# Nanobody substitutions against a phosphopantetheine attachment site

The target is a phosphopantetheine attachment site from Pseudonocardiaceae.

Target sequence: MPLQELEVSRIWADVIGIPEADADTNFFDLGGNSMLLLELINQLNEKLGIDTDVLMLLEHPTVAKLTSHVNSLDA

Starting nanobody, numbered sequentially rather than by an antibody scheme: QVQLVESGGGLVQAGGSLRLSCAASGSIDRILIQGWYRQAPGKERELVAAILLYGSINYADSVKGRFTISRDNAKNTVYLQMNSLKPEDTAVYYCNFLIERRSGGRRYTYDYWGKGTPVTVSS

Structure prediction before any mutation:
């Protein structure tokens, strides 16, 4: 089942502690840091059943880029 | 096992400068994120500055223009130049390395912290 940006965005926003995570803004520009990145990875993997890691997030550091990348792995 | 050794903290007057260093020893395959956090008494630990794997740098808004992070990849060392210090910069400063190790064809992430170096800025 393809991953939806809205699902990813809600988790990003919850982890950072903001009301909304813009899909095109870098995690670190939204107020993320390395401690929150580890929490984000745990929450994404647990709640969405996907297998992300730190390198993937550094390479795809927005909601839109990560969602697109994860969906491309199913192709 | 990776060990982090911080140095350069101390007592300084407002308006002064300090330079922190943090060297990692041990076997490191790849450094994903390295940087500095600080914690004042009664407050949560907060990011000061970090360098990401691909070279981008993030600063806390409160230190932008005053603090500069840099690294020496050959020595696995990260530095923090702290200028124009203010009493609100008083905290214990911790270095942090987020590293990758590879074992059995898998990638593992490890989070290492220094023991902290106290910085006191007097008015």
């Amino acid at each position: 089942m393809p991953l939806q940006e809205l699902e990813v965005s809600r988790i990003w926003a919850d982890v950072i502690g903001i009301p909304e995570a813009d899909a095109d803004t870098n995690f670190f520009d939204l107020g993320g840091n390395s401690m929150l990145l580890l929490e984000l990875i745990n929450q994404l993997n647990e709640k969405l059943g996907i297998d992300t890691d730190v390198l993937m997030l550094l390479e795809h550091p927005t909601v839109a880029k990560l969602t697109s990348h994860v969906n491309s792995l199913d192709a | 096992q990776v060990q982090l050794v911080e140095s350069g903290g101390g007592l300084v007057q407002a308006g002064g400068s300090l330079r922190l260093s943090c060297a990692a020893s041990g076997s490191i395959d790849r450094i994903l994120i390295q940087g500095w956090y600080r914690q004042a008494p009664g407050k949560e630990r907060e990011l000061v500055a970090a360098i990401l794997l691909y070279g981008s740098i993030n600063y806390a808004d409160s230190v932008k223009g005053r603090f500069t992070i840099s690294r020496d990849n050959a020595k696995n060392t990260v530095y923090l130049q702290m200028n124009s210090l203010k009493p609100e910069d008083t905290a214990v400063y911790y270095c942090n390395f987020l590293i990758e190790r590879r074992s059995g064809g898998r990638r593992y992430t490890y989070d290492y912290w220094g023991k902290g170096t106290p910085v006191t800025v007097s008015s």

Every structure and binding effect described here is a computed prediction, and none has been measured.

## The target's Val54 to Glu59 stretch and its surroundings

Does predicted binding get worse or better with leucine in place of the binder's Tyr54?

Prediction: Worse, most likely. In the starting design, which serves as the first reference, this CDR2 tyrosine lies against target Leu55 and Glu59 and hydrogen-bonds to Glu59. Leucine has neither the ring nor the hydroxyl, and the candidate cannot be placed reliably on the target. Tyr54 stays.

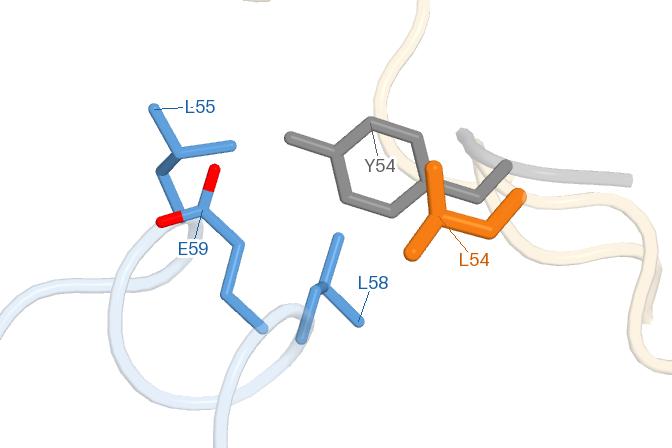
Leucine in place of Tyr54, with the old side chain gray, the new one orange, and target Leu55, Leu58 and Glu59 blue. Each close-up shows one of several predicted models, with close polar atoms joined by dashes; the discussion ignores those that don't recur across predictions.

Is the nanobody expected to bind better with phenylalanine in place of Leu32, arginine in place of Ser56 and tyrosine in place of Arg107?

Prediction: Yes, better. In CDR1, Leu32 reaches only target Val54, whereas phenylalanine also covers Leu55 and Leu58. In CDR2, Arg56 forms a salt bridge with target Asp29, where serine had no lasting contact. Tyr107 in CDR3 gives up arginine's faint touch on target Leu55.

Nearby, binder Leu53 now meets target Leu58, and binder Asn58 hydrogen-bonds to the backbone of target Phe28. Wider hydrophobic coverage and the charge pair are plausible causes, though their shares cannot be separated here. This candidate becomes the reference.

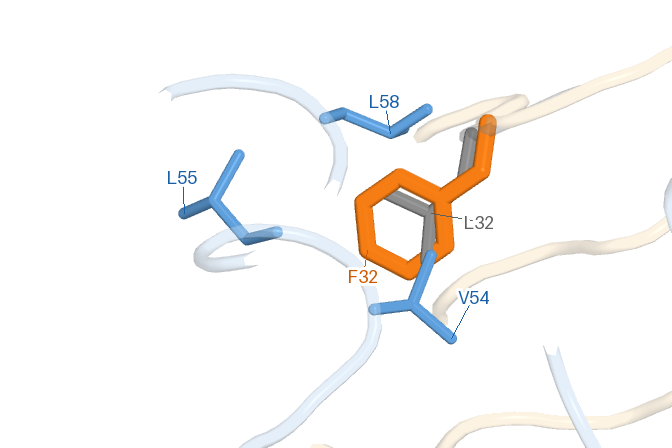
Phenylalanine in place of Leu32, with target Val54, Leu55 and Leu58.

Does tyrosine in place of Phe32, together with asparagine in place of Leu98, weaken the modelled interaction?

Prediction: Yes, it weakens it greatly. The reference's Phe32 and its CDR3 Leu98 both touch target Val54, and Leu98 also reaches Leu38. Each substitution brings a polar group to this hydrophobic surface, which may explain why no dependable complex emerges. Neither is kept.

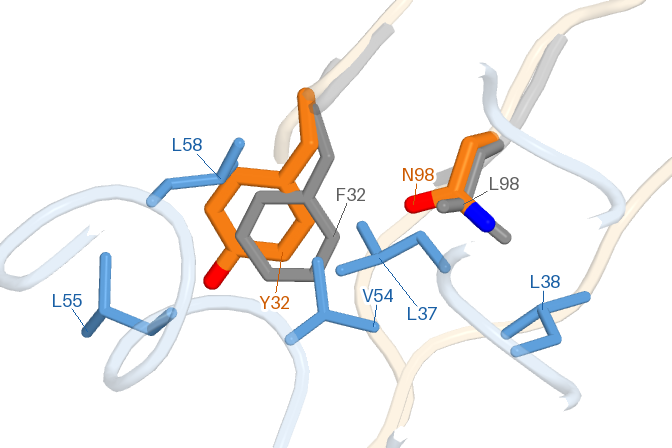
Tyrosine in place of Phe32 and asparagine in place of Leu98, overlaid on the reference pose near target Leu38, Val54, Leu55 and Leu58.

What do asparagine in place of Arg56 and leucine in place of Asn96 do to predicted affinity?

Prediction: They reduce it sharply. Neutral asparagine cannot reproduce the salt bridge to target Asp29, and leucine cannot make the hydrogen bond from CDR3 Asn96 to target Ser34. The candidate's position is uncertain, and either loss could be responsible. The reference stands.

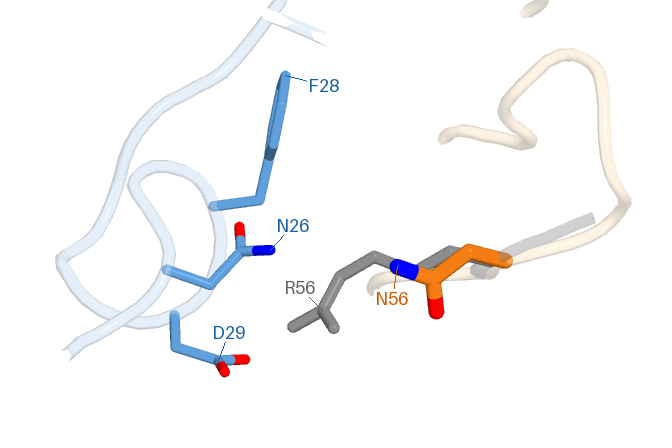
Asparagine in place of Arg56, overlaid on the reference pose near target Asn26, Phe28 and Asp29.

Is binding likely to get worse or better with isoleucine in place of the binder's Tyr54?

Prediction: Much worse, most likely. Isoleucine gives up tyrosine's hydrogen bond to target Glu59 and, like leucine, yields no trustworthy binding arrangement. An aliphatic side chain seems a poor partner for this carboxylate, and Tyr54 remains.

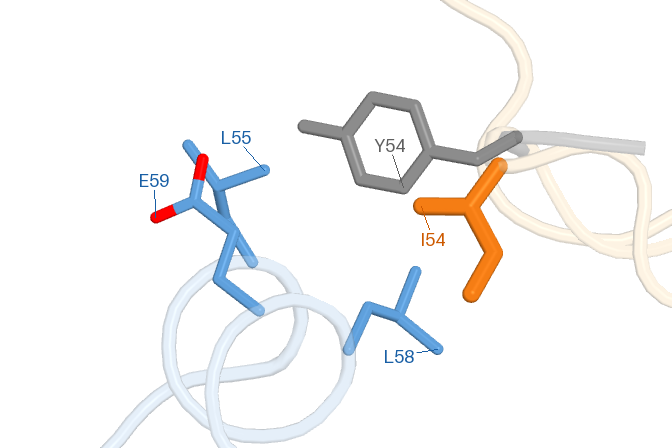
Isoleucine in place of Tyr54, with target Leu55, Leu58 and Glu59.

Should the nanobody bind better with phenylalanine in place of Tyr54 and histidine in place of Leu98?

Prediction: No, far worse. Phenylalanine keeps the ring but lacks the hydroxyl that bonds to target Glu59, while histidine brings polarity to target Leu38 and Val54. No reliable complex is found. The result fits a need for the hydroxyl, although histidine could equally be the cause. Both are dropped.

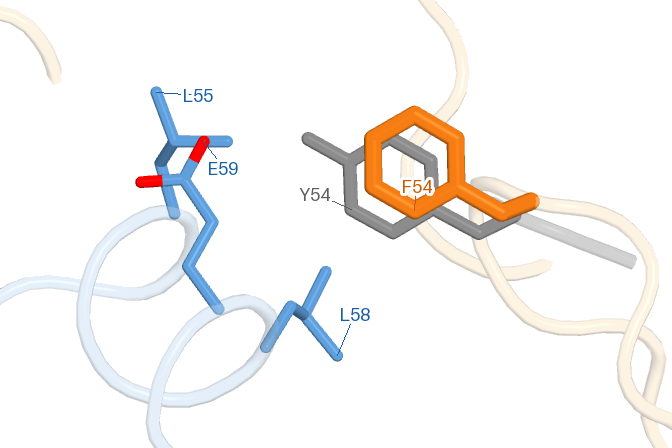
Phenylalanine in place of Tyr54, overlaid on the reference pose near target Leu55, Leu58 and Glu59.

## Contacts around the target's Ser34 and Asp29

Does aspartate in place of Asn96 weaken the computed interaction?

Prediction: No, the interaction is essentially unaffected. Aspartate is close to asparagine in size and still hydrogen-bonds to target Ser34, so the added charge appears to be tolerated. With no clear gain, the reference keeps Asn96.

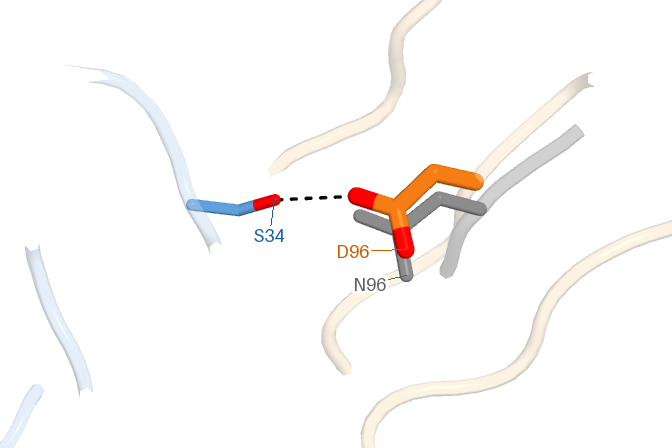
Aspartate in place of Asn96, with target Ser34.

What does tyrosine in place of the binder's Asn58 do to expected affinity?

Prediction: It reduces it. Asparagine, in CDR2, hydrogen-bonds to the backbone of target Phe28. Tyrosine instead bonds to target Asn26 and rests against Phe28 and Asp29. These new contacts apparently do not make up for the compact backbone interaction, and Asn58 stays.

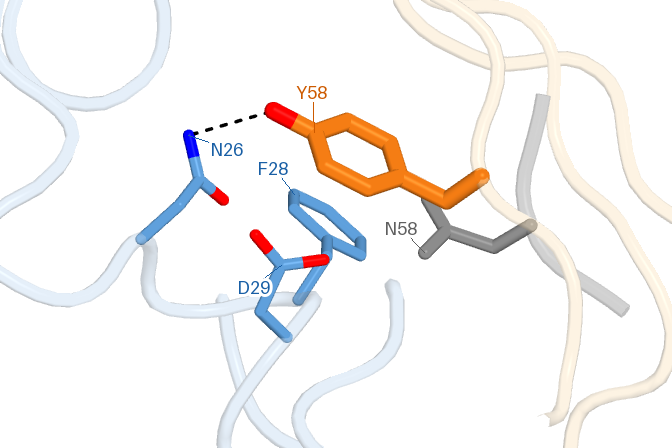
Tyrosine in place of Asn58, with target Asn26, Phe28 and Asp29.

Does modelled binding get worse or better with leucine in place of Phe32 and glycine in place of Arg56?

Prediction: Much worse, most likely. Leucine retains target Val54 but lets go of Leu55 and Leu58, and glycine has no side chain to offer Asp29. Target Leu58 gains a contact from binder Tyr54 but loses the one from Leu53. Hydrophobic coverage and charge pairing decline together, so both may contribute. The reference is unchanged.

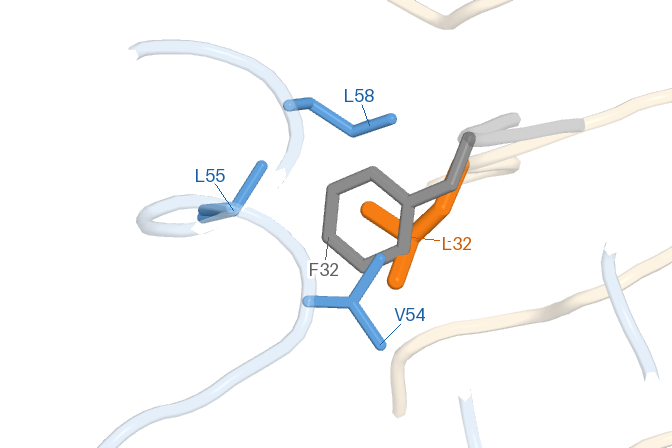
Leucine in place of Phe32, with target Val54, Leu55 and Leu58.

Is binding predicted to be better with valine in place of Leu98 and tryptophan in place of Thr109?

Prediction: No, far worse. Leu98 spans target Leu38 and Val54, while Thr109, also in CDR3, only grazes Val54. Valine may be too short or tryptophan too bulky, but the candidate settles into no clear position that could distinguish the two. Neither is adopted.

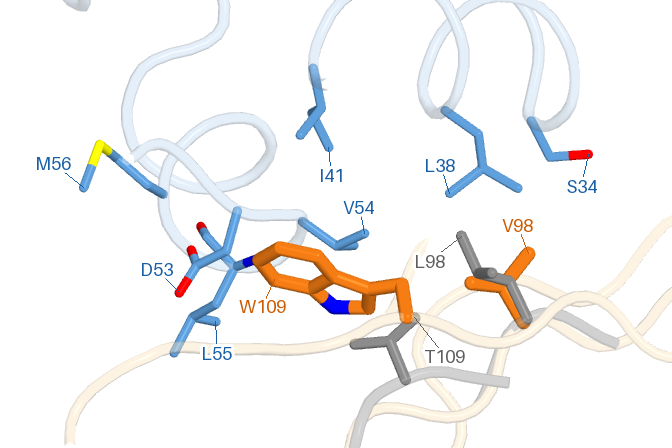
Valine in place of Leu98 and tryptophan in place of Thr109, overlaid on the reference pose near target Ser34, Leu38, Val54 and Leu55.

Does serine in place of Arg56 weaken the predicted interaction?

Prediction: Yes, it weakens it severely. Restoring the starting serine removes the positive charge that pairs with target Asp29, and the binding arrangement becomes uncertain. Because this substitution stands alone, it shows that the reference relies on Arg56, probably for that salt bridge. Arginine stays.

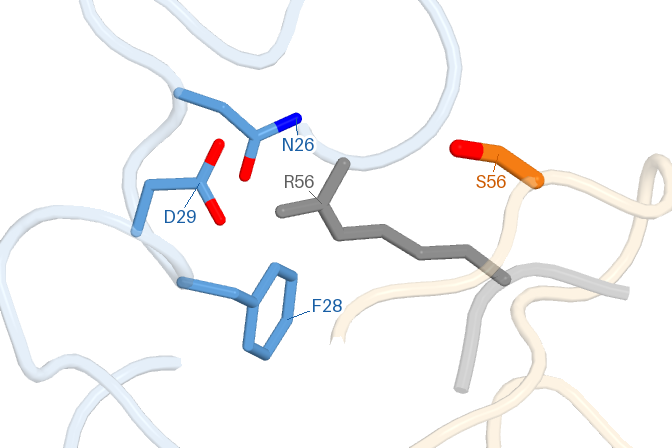
Serine in place of Arg56, with target Asn26, Phe28 and Asp29.

## The hydrophobic surface and the periphery

What does isoleucine in place of Phe32 do to computed affinity?

Prediction: It reduces it greatly. Isoleucine touches target Val54 and Leu58 but misses Leu55, and binder Ile33 loses target Phe28. There are gains too: binder Tyr37 bonds to the backbone of target Met35, Asn58 meets target Phe28, and Thr109 meets target Val54. They evidently fail to compensate, which suggests that the broad ring fits this patch better. Phe32 is retained.

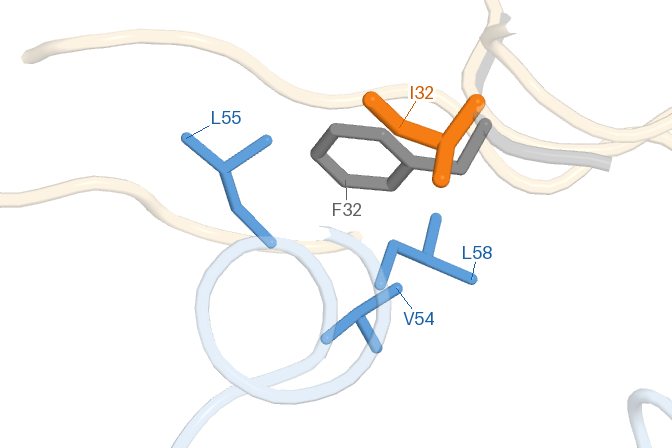
Isoleucine in place of Phe32, with target Val54, Leu55 and Leu58.

Is binding expected to get worse or better with glycine in place of Arg56 and isoleucine in place of Leu98?

Prediction: Worse, most likely. Isoleucine preserves the contacts with target Leu38 and Val54 and adds Ser34. Glycine, however, forfeits the salt bridge to target Asp29, and binder Asn58 loses its bond to the Phe28 backbone. The earlier serine result makes the missing arginine the likelier cause, though isoleucine's own effect is unknown. Neither is carried forward.

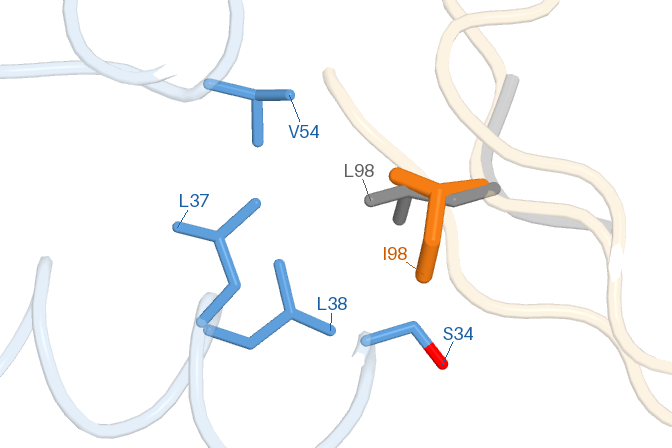
Isoleucine in place of Leu98, with target Ser34, Leu37, Leu38 and Val54.

Does the modelled nanobody bind better with glutamate in place of its Gln34 and serine in place of its Arg102?

Prediction: Yes, better. Neither position 34 in CDR1 nor position 102 in CDR3 makes a persistent contact with the target, before or after, so the contacts do not explain the gain. An indirect effect on loop shape is possible. Both substitutions enter the reference.

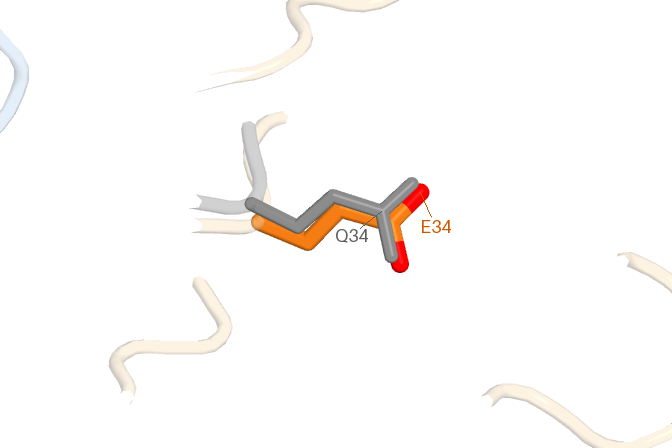
Glutamate in place of Gln34, with no target residue near enough to be drawn.

## The target's Phe28 and the neighboring patch

Does glutamine in place of Arg30, with arginine in place of Asn58, weaken the expected interaction?

Prediction: Yes, it weakens it greatly. Glutamine loses the light touch of CDR1 Arg30 on target Leu55. In the current reference, Asn58 only brushes target Phe28, Gly32 and Asn33, whereas arginine lies against Phe28 and bonds to its backbone. These contacts do not account for so large a drop, and neither substitution can be singled out. Both are set aside.

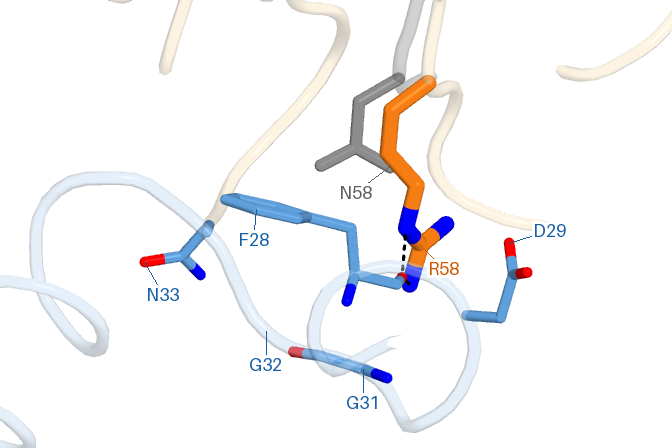
Arginine in place of Asn58, with target Phe28, Asp29, Gly32 and Asn33.

What does isoleucine in place of Leu52 do to predicted affinity?

Prediction: It raises it substantially. Both side chains sit in CDR2 against target Phe28, so no new partner at this position explains the gain. Isoleucine branches closer to the backbone and may fit the ring more snugly or steady the loop. This candidate becomes the reference.

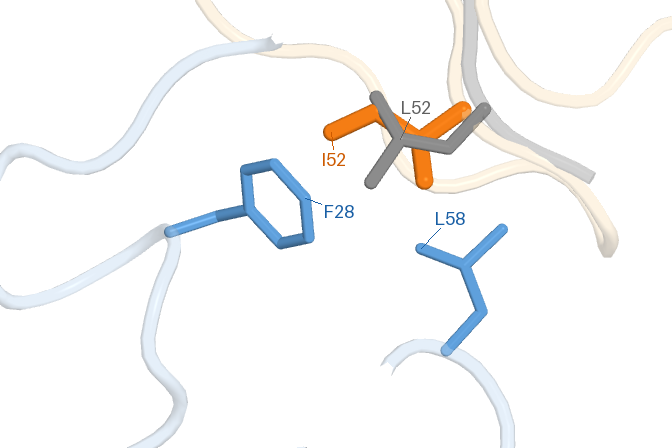
Isoleucine in place of Leu52, with target Phe28 and Leu58.

Does computed binding get worse or better with tyrosine in place of Phe32, valine in place of Ile33 and lysine in place of Arg56?

Prediction: Worse, most likely. Tyrosine still covers target Val54, Leu55 and Leu58. Valine, in CDR1, keeps target Ser34, and lysine keeps Asn26 and the Asp29 salt bridge, but both lose the contact their predecessors make with Phe28. Leaving that ring less covered may be the cost, although tyrosine's hydroxyl could also matter. The reference holds.

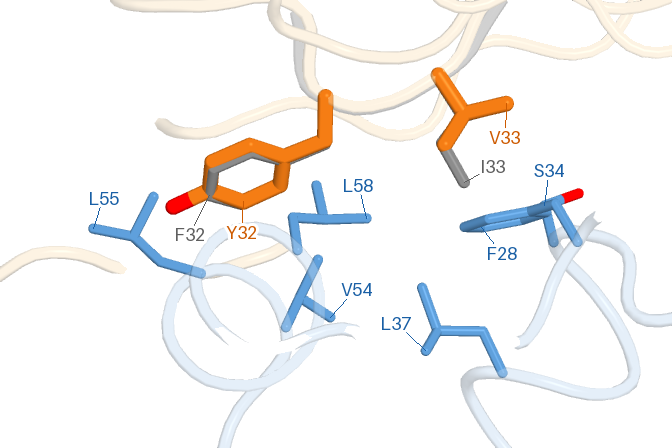
Tyrosine in place of Phe32 and valine in place of Ile33, with target Phe28, Ser34, Val54, Leu55 and Leu58.

Is the nanobody predicted to bind better with methionine in place of Phe32, leucine in place of Ile52 and phenylalanine in place of Leu98?

Prediction: No, far worse. All three keep their target partners, Phe98 adds target Ser34, and binder Ile33 gains target Leu58. However, binder Arg30 loses target Leu55, and Arg56 loses target Phe28. Undoing the favorable Ile52 substitution probably contributes, while the effects of the other two remain unresolved. None is kept.

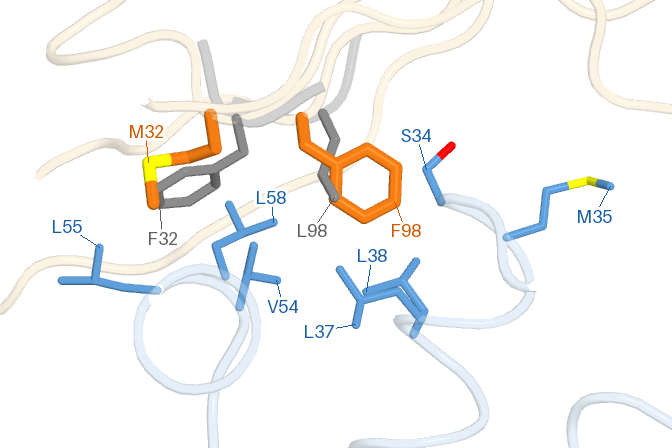
Phenylalanine in place of Leu98 and methionine in place of Phe32, with target Ser34, Leu38, Val54, Leu55 and Leu58.

## What this target wants from a binder

The best design overall is the reference that introduces Ile52 and inherits Phe32, Glu34, Arg56, Ser102 and Tyr107. It is predicted to bind far better than the starting nanobody, with a confidently modelled interface.

Final sequence: QVQLVESGGGLVQAGGSLRLSCAASGSIDRIFIEGWYRQAPGKERELVAAIILYGRINYADSVKGRFTISRDNAKNTVYLQMNSLKPEDTAVYYCNFLIERSSGGRYYTYDYWGKGTPVTVSS

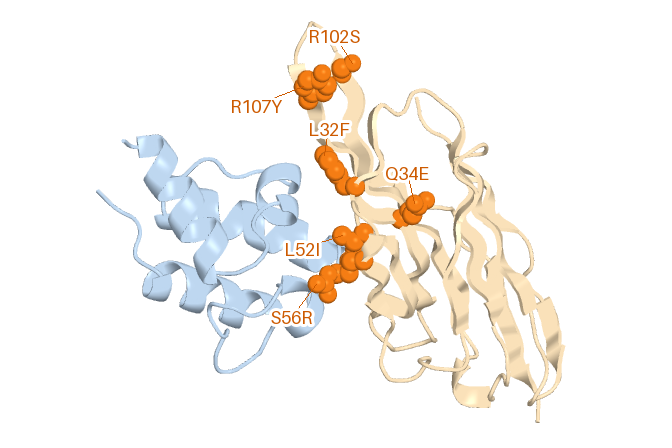
The whole final complex, with the target pale blue, the binder pale orange and the side chains that differ from the start as orange spheres.

The predictions favor closely fitting hydrophobic side chains on the target's nonpolar surface. Binder Phe32 spreads across target Val54, Leu55 and Leu58, and Ile52 joins Ile33 against target Phe28. Binder Leu98 links target Leu38 and Val54, and every candidate that replaces it fares worse, though always with other substitutions present.

They also favor specific polar partners from the binder: Arg56 for target Asp29, Tyr54 for Glu59, a compact Asn58 for the backbone at Phe28 and Gly32, and asparagine or aspartate at 96 for Ser34. Framework Tyr37, Leu47 and Trp113 contact the target's Asn33 to Met35 stretch, but their alternatives are untested.

In the binder, the predictions argue against aliphatic replacements for Phe32 or Tyr54, a small neutral residue at 56, bulk at 58 and a return to leucine at 52. Extra contacts alone are a poor guide here, since the modelled gains and losses seem to depend on how well each side chain fits.